User: A methionine on a helix of my target, a Crp/Fnr family transcriptional regulator from Flavobacteriia, lies against the only tryptophan of a 76-residue minibinder.

Target: MEDSNAFEITLNEAYGQLFAYIRRNVTLTKEDEAPLRERFQLRKLSKKQFFLQEGQKAIEHAYVVQGCMRVYYQDQKMQEHVLYFGFKDWWVGDLGSFDDEAPTRLNIQAMDDTWLLVFDRKGIEELFLLIPALESLFRRMAQRTLSVLQKRLFLTVSASAEERYLALLERYPSIEQLVPQYQIASYLGIMPESLSRLKKQMIAKVRQQQ

Starting binder: SMADDVLAAVNRAKKGAPPEEILKQLSAIAEKYLAGTDKLKDKKAFRKSQSSKSLWGVVDTKGEMLVLVQEYLAEQ

Computed backbone of the complex, before any changes:
């Protein structure tokens, strides 16, 4: 195949993006870069490939260099419940697992060709000792994720599907360009046809108000 | 179980309980069943640490709760 136009990311470009992301959030010295290079490895996933599947040990985690991941649970009826999406500059993995031998309940799957910088629990724990600012970064990411989950829990029990959809668009302004409609419906906890009907009703409401 | 406690909260929400009361109830359930801590000697000290591990444990528990809430509401 002479497909020289295929998108590729070099290892140096990936590290540059990682270091820039970290520096936007916490202090990272030049000397901190080598320990990070040693513990983060570039991996590409094709569309639909899994980074992590339910039942596996969640040893590996990843930073998303480019692409789109979804993190989801399956219920006993085999329905998929999307917890969050992972786009450029997002972090994915079962980061709350404290028992390396416990099987994960998460599924983490590429929704499009995705490039990751992959690290493991041992590596990140060593980095927290070497670069304490990274623990602060991961703590702040958890705080943001908790805030989002708390809002979603509140809206799920108290708000219309329209309100939940608008909140999603505020958080992920480009989501409809990146994610199929049925995945958006899963995130909102509604059926795909309900999402389609909702969007038609919102368009009609806007026209009436004009 | 967490599922039973979540179902009770969802049923109260369906009957019109104020959303802030439901959120408080769900938060208490999350604390009771905090994921990954069933083998810890002192769950309260772990929560107070506000470490990355502690906060991501809460994320896991609240994610599981969200799945249960969505499931119970979708069965309507």
């Amino acid at each position: 195949m002479e497909d020289s136009n295929a998108f590729e990311i070099t290892l140096n470009e990936a590290y540059g993006q990682l270091f820039a992301y970290i520096r936007r959030n916490v202090t990272l010295t030049k000397e901190d870069e080598a320990p990070l290079r040693e513990r983060f490895q570039l991996r590409k996933l094709s569309k639909k490939q899994f980074f992590l599947q339910e039942g596996q040990k969640a040893i590996e985690h990843a930073y998303v260099v480019q692409g789109c991941m979804r993190v989801y649970y399956q219920d006993q009826k085999m329905q998929e419940h999307v917890l969050y999406f992972g786009f450029k500059d997002w972090w994915v993995g079962d980061l709350g697992s404290f028992d390396d031998e416990a099987p994960t309940r998460l599924n983490i799957q590429a929704m499009d060709d995705t490039w990751l910088l992959v690290f493991d629990r041992k590596g990140i724990e060593e980095l927290f000792l070497l670069i304490p600012a990274l623990e602060s970064l991961f703590r702040r990411m958890a705080q943001r994720t908790l805030s989002v989950l708390q809002k979603r829990l509140f809206l799920t029990v108290s708000a219309s599907a329209e309100e939940r959809y608008l909140a999603l668009l505020e958080r992920y302004p480009s989501i409809e360009q990146l994610v199929p409609q049925y995945q958006i419906a899963s995130y909102l906890g509604i059926m795909p046809e309900s999402l389609s009907r909702l969007k038609k009703q919102m368009i009609a409401k806007v026209r009436q108000q004009q | 179980s967490m599922a039973d406690d979540v179902l009770a909260a969802v049923n109260r929400a369906k009957k019109g309980a104020p959303p802030e009361e439901i959120l408080k109830q769900l938060s208490a359930i999350a604390e009771k069943y905090l994921a990954g801590t069933d083998k810890l000697k002192d769950k309260k000290a772990f929560r107070k640490s506000q470490s990355s591990k502690s906060l991501w444990g809460v994320v896991d528990t609240k994610g599981e709760m969200l799945v249960l809430v969505q499931e119970y509401l979708a069965e309507q």

How should I read the comparisons between variants?

Reply: All structures and binding effects here are computed, with nothing measured at the bench. Each variant is built from the incumbent, the best design so far, and judged against it. Substituted residues are the binder's, and their contact partners are the target's.

User: L66, in binder helix 4, rests against R152 and L153. What does L66→N do?

Reply: The modelled interaction gets much weaker, and no reliable pose emerges. Polar asparagine probably cannot replace leucine's hydrophobic packing.

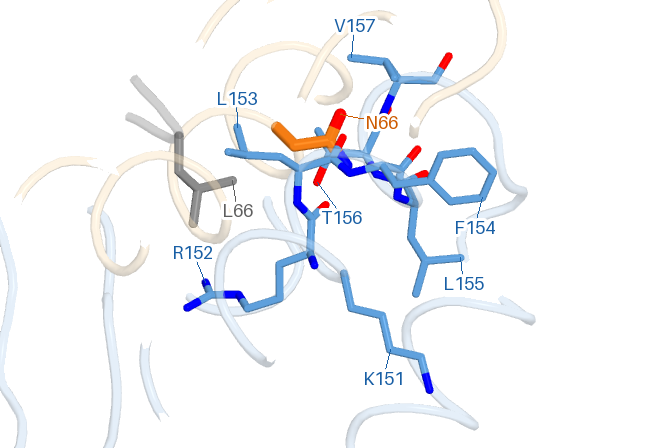
L66→N is overlaid on the earlier pose near R152 and L153, with the old side chain gray, the new one orange and target residues blue. The close-ups each come from a single predicted structure, whose polar contacts are dashed; the description keeps to bonds found in a majority of the models.

User: Q70 hydrogen-bonds to the Y187 backbone and touches G189. What about Q70→E?

Reply: It weakens the modelled interaction. Glutamate trades those contacts for a hydrogen bond to H81 and a salt bridge with R152. Unlike glutamine, it cannot donate a hydrogen bond to the backbone, which may be the cost.

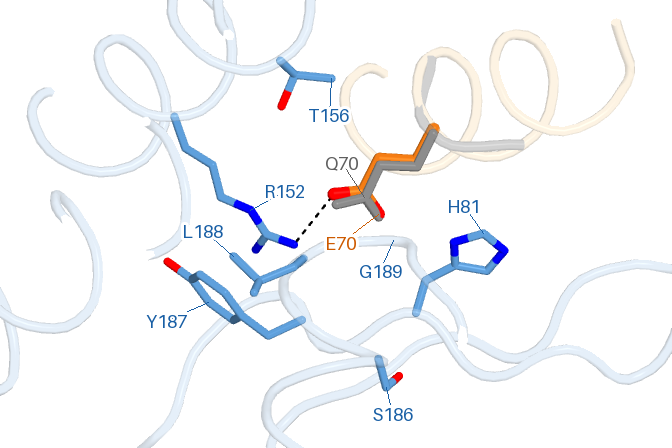
Q70→E is shown with H81, R152, Y187 and G189.

User: In helix 2, A35 just grazes F98. And A35→L?

Reply: A much weaker modelled interaction follows, with no dependable placement of the binder. Leucine might crowd the binder's own fold, but the contacts don't settle it.

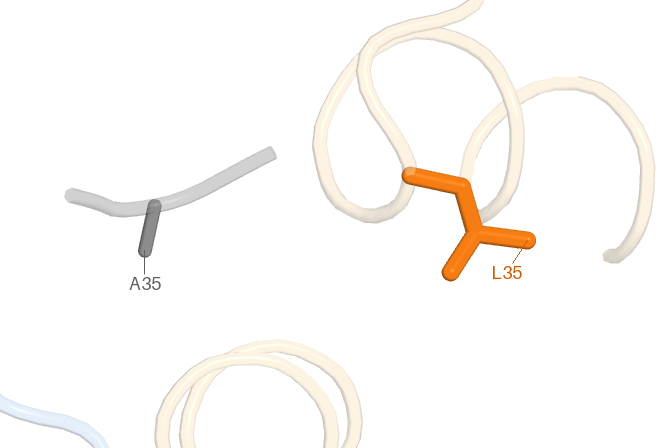
A35→L is overlaid on the earlier pose, with no target residue near enough to draw.

User: W56 nestles among L95, M141, A142 and T145 and hydrogen-bonds to the F138 backbone. How does W56→A fare?

Reply: The modelled interaction becomes far weaker, and the pose is uncertain. A methyl group presumably leaves this pocket mostly empty.

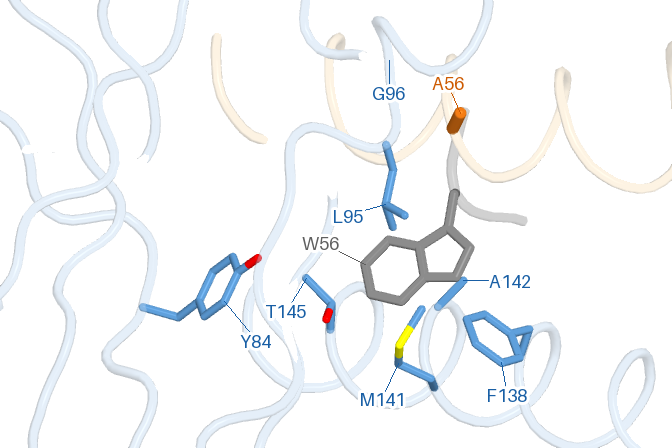
W56→A appears with L95, F138, M141, A142 and T145.

User: Back at Q70, which meets Y187 and G189, what does Q70→F give?

Reply: It gives a much weaker modelled interaction and no trustworthy pose. The ring cannot make the backbone hydrogen bond and may be too bulky.

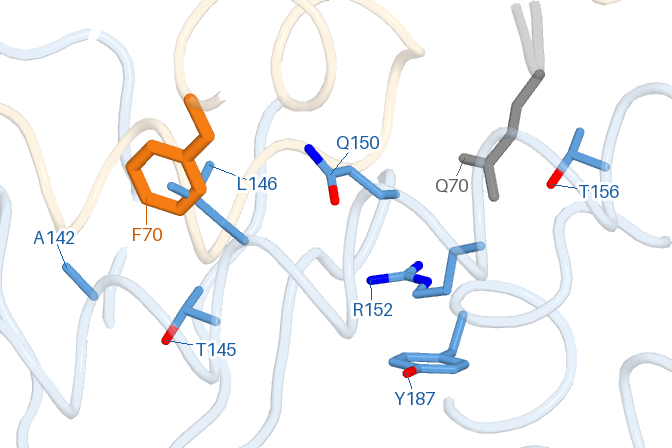
Q70→F is overlaid on the earlier pose, with R152, T156 and Y187.

User: K62, in helix 4, only brushes L146, L149, Q150 and L153. What about K62→Y?

Reply: The modelled interaction gets stronger, and this variant becomes the incumbent. Tyrosine packs against those same residues, and binder V69 gains contact with L153. A broad ring probably covers this leucine-rich surface better than a flexible, charged lysine.

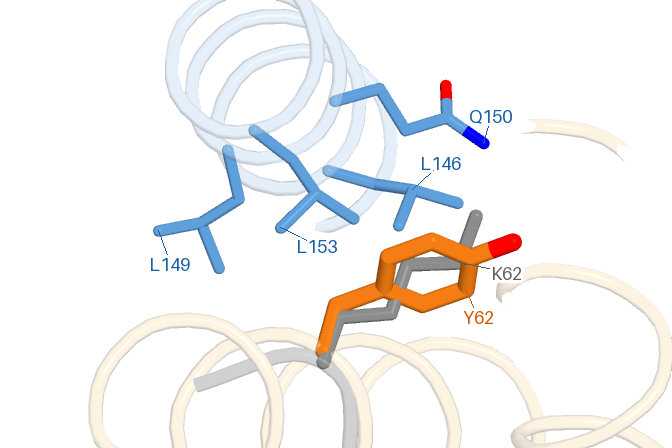
K62→Y is shown with L146, L149, Q150 and L153.

User: With Y62 present, Q70 hydrogen-bonds to H81 as well as Y187 and still touches G189. What does Q70→F do here?

Reply: Again the modelled interaction is far weaker. The ring lies against H81, T156, L188 and G189, but the glutamine's hydrogen bonds are gone, as is the one from binder W56 to F138. Packing apparently cannot compensate.

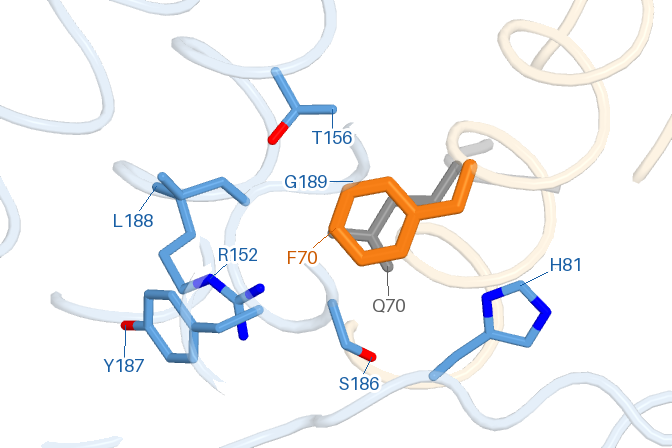
Q70→F appears with H81, T156, L188 and G189.

User: S51, early in helix 4, has only glancing contact with E135 and R139. And S51→T?

Reply: That greatly weakens the modelled interaction. Threonine finds no stable partner and the binder shifts: its P19, I22 and L23 lose contacts, while its V6 and L7 meet target L153, F154 and V157. The branched side chain may disturb the helix, though the cause is unclear.

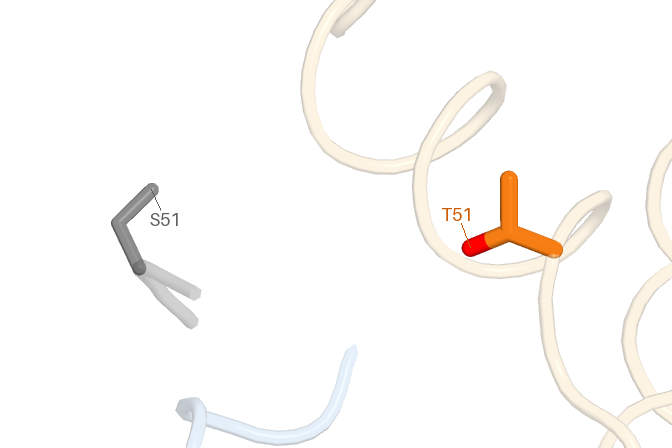
S51→T is shown with the old binder overlaid on the new pose and no target residue near enough to draw.

User: Toward that helix's other end, L73 leans on T156. How does L73→M compare?

Reply: The modelled interaction strengthens, so M73 joins Y62 in the incumbent. Methionine contacts V157 instead, perhaps because its longer, flexible chain reaches that more hydrophobic neighbor.

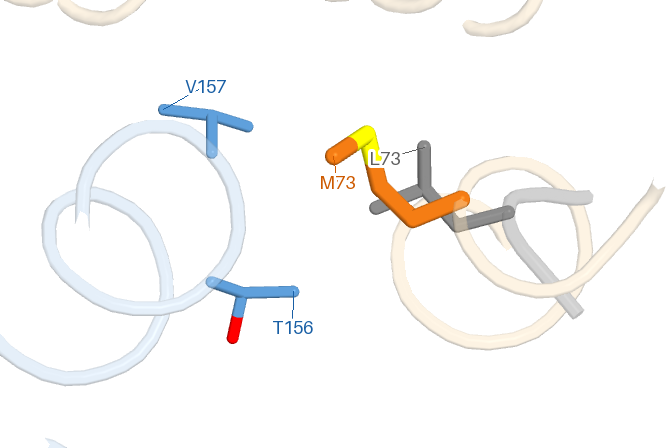
L73→M is shown beside T156 and V157.

User: V59 sits against A142, T145 and L146. What happens with V59→Y?

Reply: The modelled interaction comes out much weaker. Tyrosine reaches L95 and hydrogen-bonds to the M141 and A142 backbones, but leaves L146. Binder S52 and L55 also lose their packing with R139 and Q143, respectively, suggesting that the bulk unseats the helix.

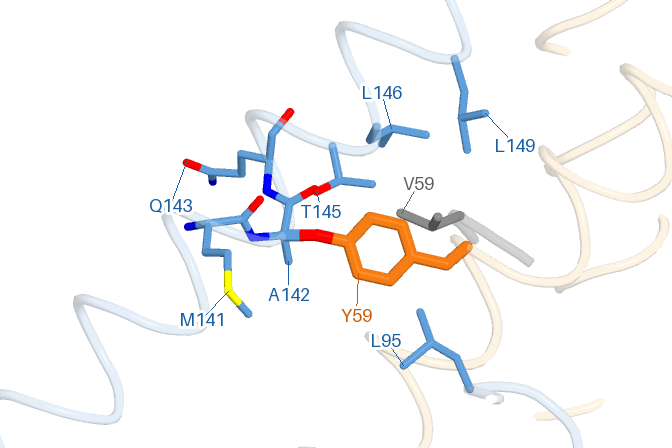
V59→Y appears among L95, M141, A142, T145 and L146.

User: In this incumbent, Q70 still engages H81, Y187 and G189. What about Q70→F alongside M73?

Reply: Once more, the modelled interaction weakens sharply. Phenylalanine touches H81, R152 and T156 without hydrogen bonding. Taken with the glutamate result, this suggests that the site suits a neutral amide.

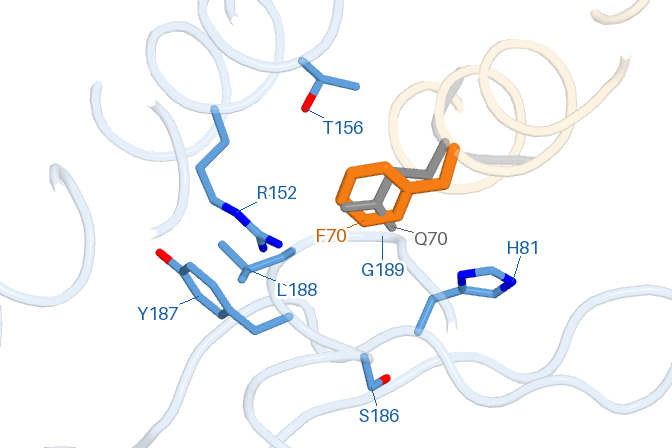
Q70→F is shown with H81, R152 and T156.

User: L23, in helix 2, lies against F154. What does L23→E change?

Reply: It makes the modelled interaction weaker. Glutamate still touches F154, and binder Y62 gains a hydrogen bond to Q150, but a charge is probably a poor cover for an aromatic ring.

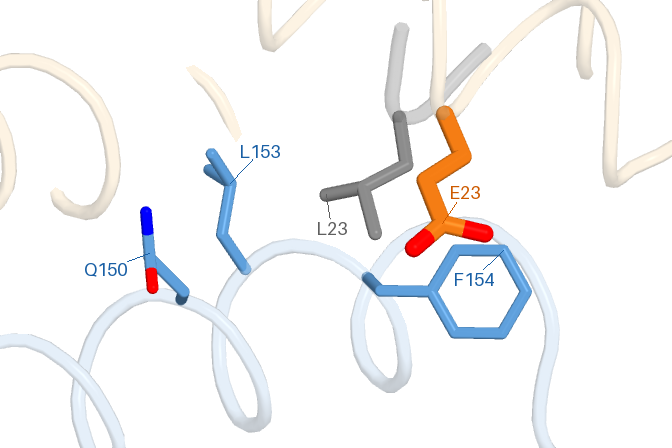
L23→E appears with Q150, L153 and F154.

User: E64 rests on R105 and forms a salt bridge with it. And E64→M?

Reply: The modelled interaction stays about the same, so the incumbent keeps E64. Methionine packs against Y73 and R105, plausibly offsetting the lost salt bridge.

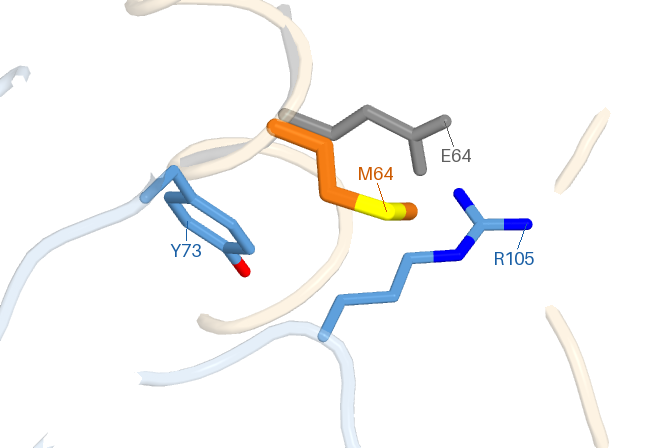
E64→M is shown with Y73 and R105.

User: M73 contacts V157. How does M73→H fare?

Reply: The result is a far weaker modelled interaction. Histidine hydrogen-bonds to the T156 backbone but gives up V157, and binder Q70 loses its bond to H81. Nonpolar packing seems more useful here than a new polar contact.

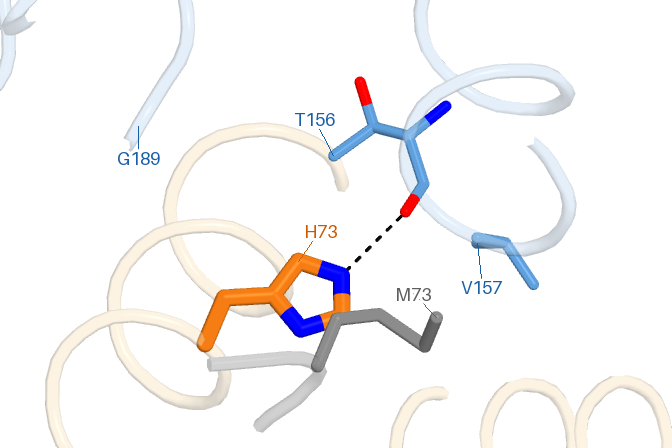
M73→H appears with T156, V157 and G189.

User: W56 still occupies its pocket by L95 and M141, bonded to the F138 backbone. What about W56→F?

Reply: There is little change in the modelled interaction, and W56 stays. Phenylalanine loses the hydrogen bond but fits against L95, F138, M141 and A142. Given the alanine result, filling the pocket probably matters more than that bond.

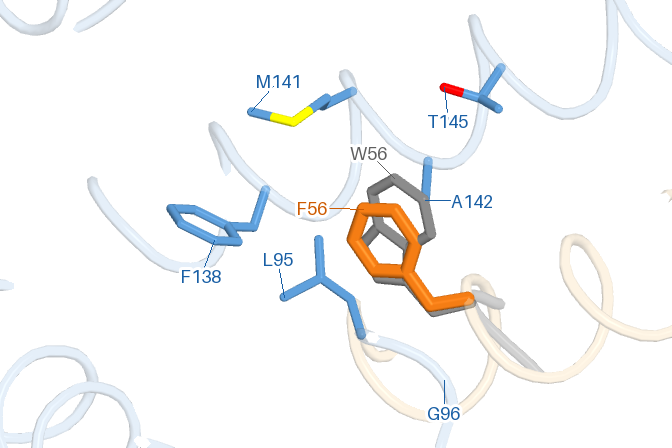
W56→F is shown among L95, F138, M141 and A142.

User: E71 lies near D75, another negative charge. What does E71→T do?

Reply: The modelled interaction is essentially unchanged, so E71 remains. Threonine only skims D75 and H81, while binder A13 gains contact with V157. Any repulsion removed was probably minor.

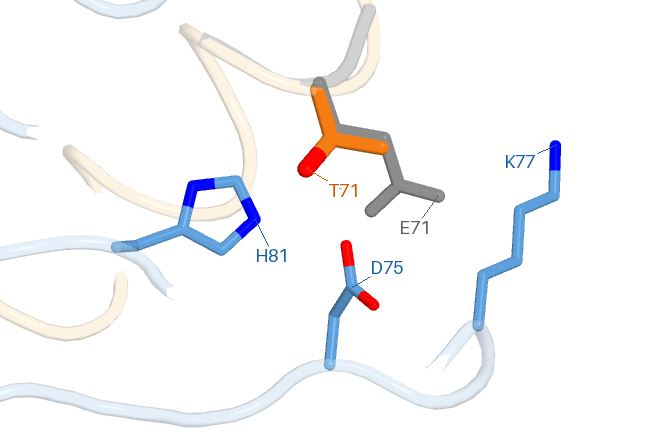
E71→T appears with D75, K77 and H81.

User: Which design leads overall?

Reply: The one carrying K62→Y + L73→M. Its modelled interaction is much stronger than the starting design's, and its interface is confidently predicted.

Final binder: SMADDVLAAVNRAKKGAPPEEILKQLSAIAEKYLAGTDKLKDKKAFRKSQSSKSLWGVVDTYGEMLVLVQEYMAEQ

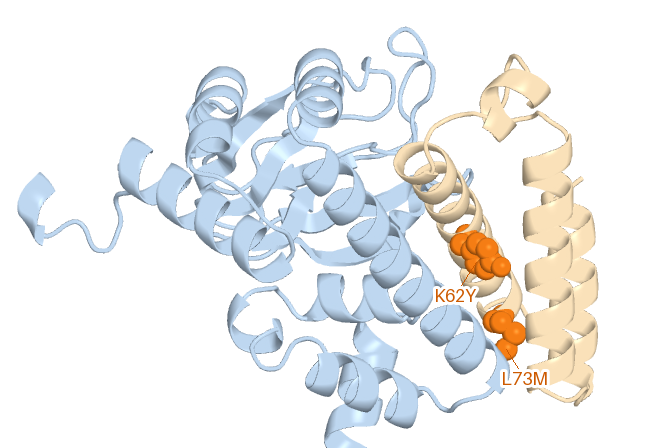
The whole final complex shows the target in pale blue and the binder in pale orange, with Y62 and M73 as orange spheres.

User: So what does this target want from a binder?

Reply: The predictions favor a largely hydrophobic face on binder helix 4. That means an aromatic ring at 56 filling the pocket by target M141, compact valine at 59, tyrosine at 62 across the target's leucines, leucine at 66, and methionine at 73 reaching V157. Helix 2 adds leucine at 23 against F154. The key polar residue is glutamine at 70, which hydrogen-bonds to H81 and the Y187 backbone. Positions 64 and 71 tolerate the uncharged replacements tried.

The predictions argue against emptying the pocket at 56, putting polar side chains at 23, 66 or 73, replacing Q70 with an acid or a ring, and adding bulk at 35, 51 or 59, even where the original residue hardly meets the target.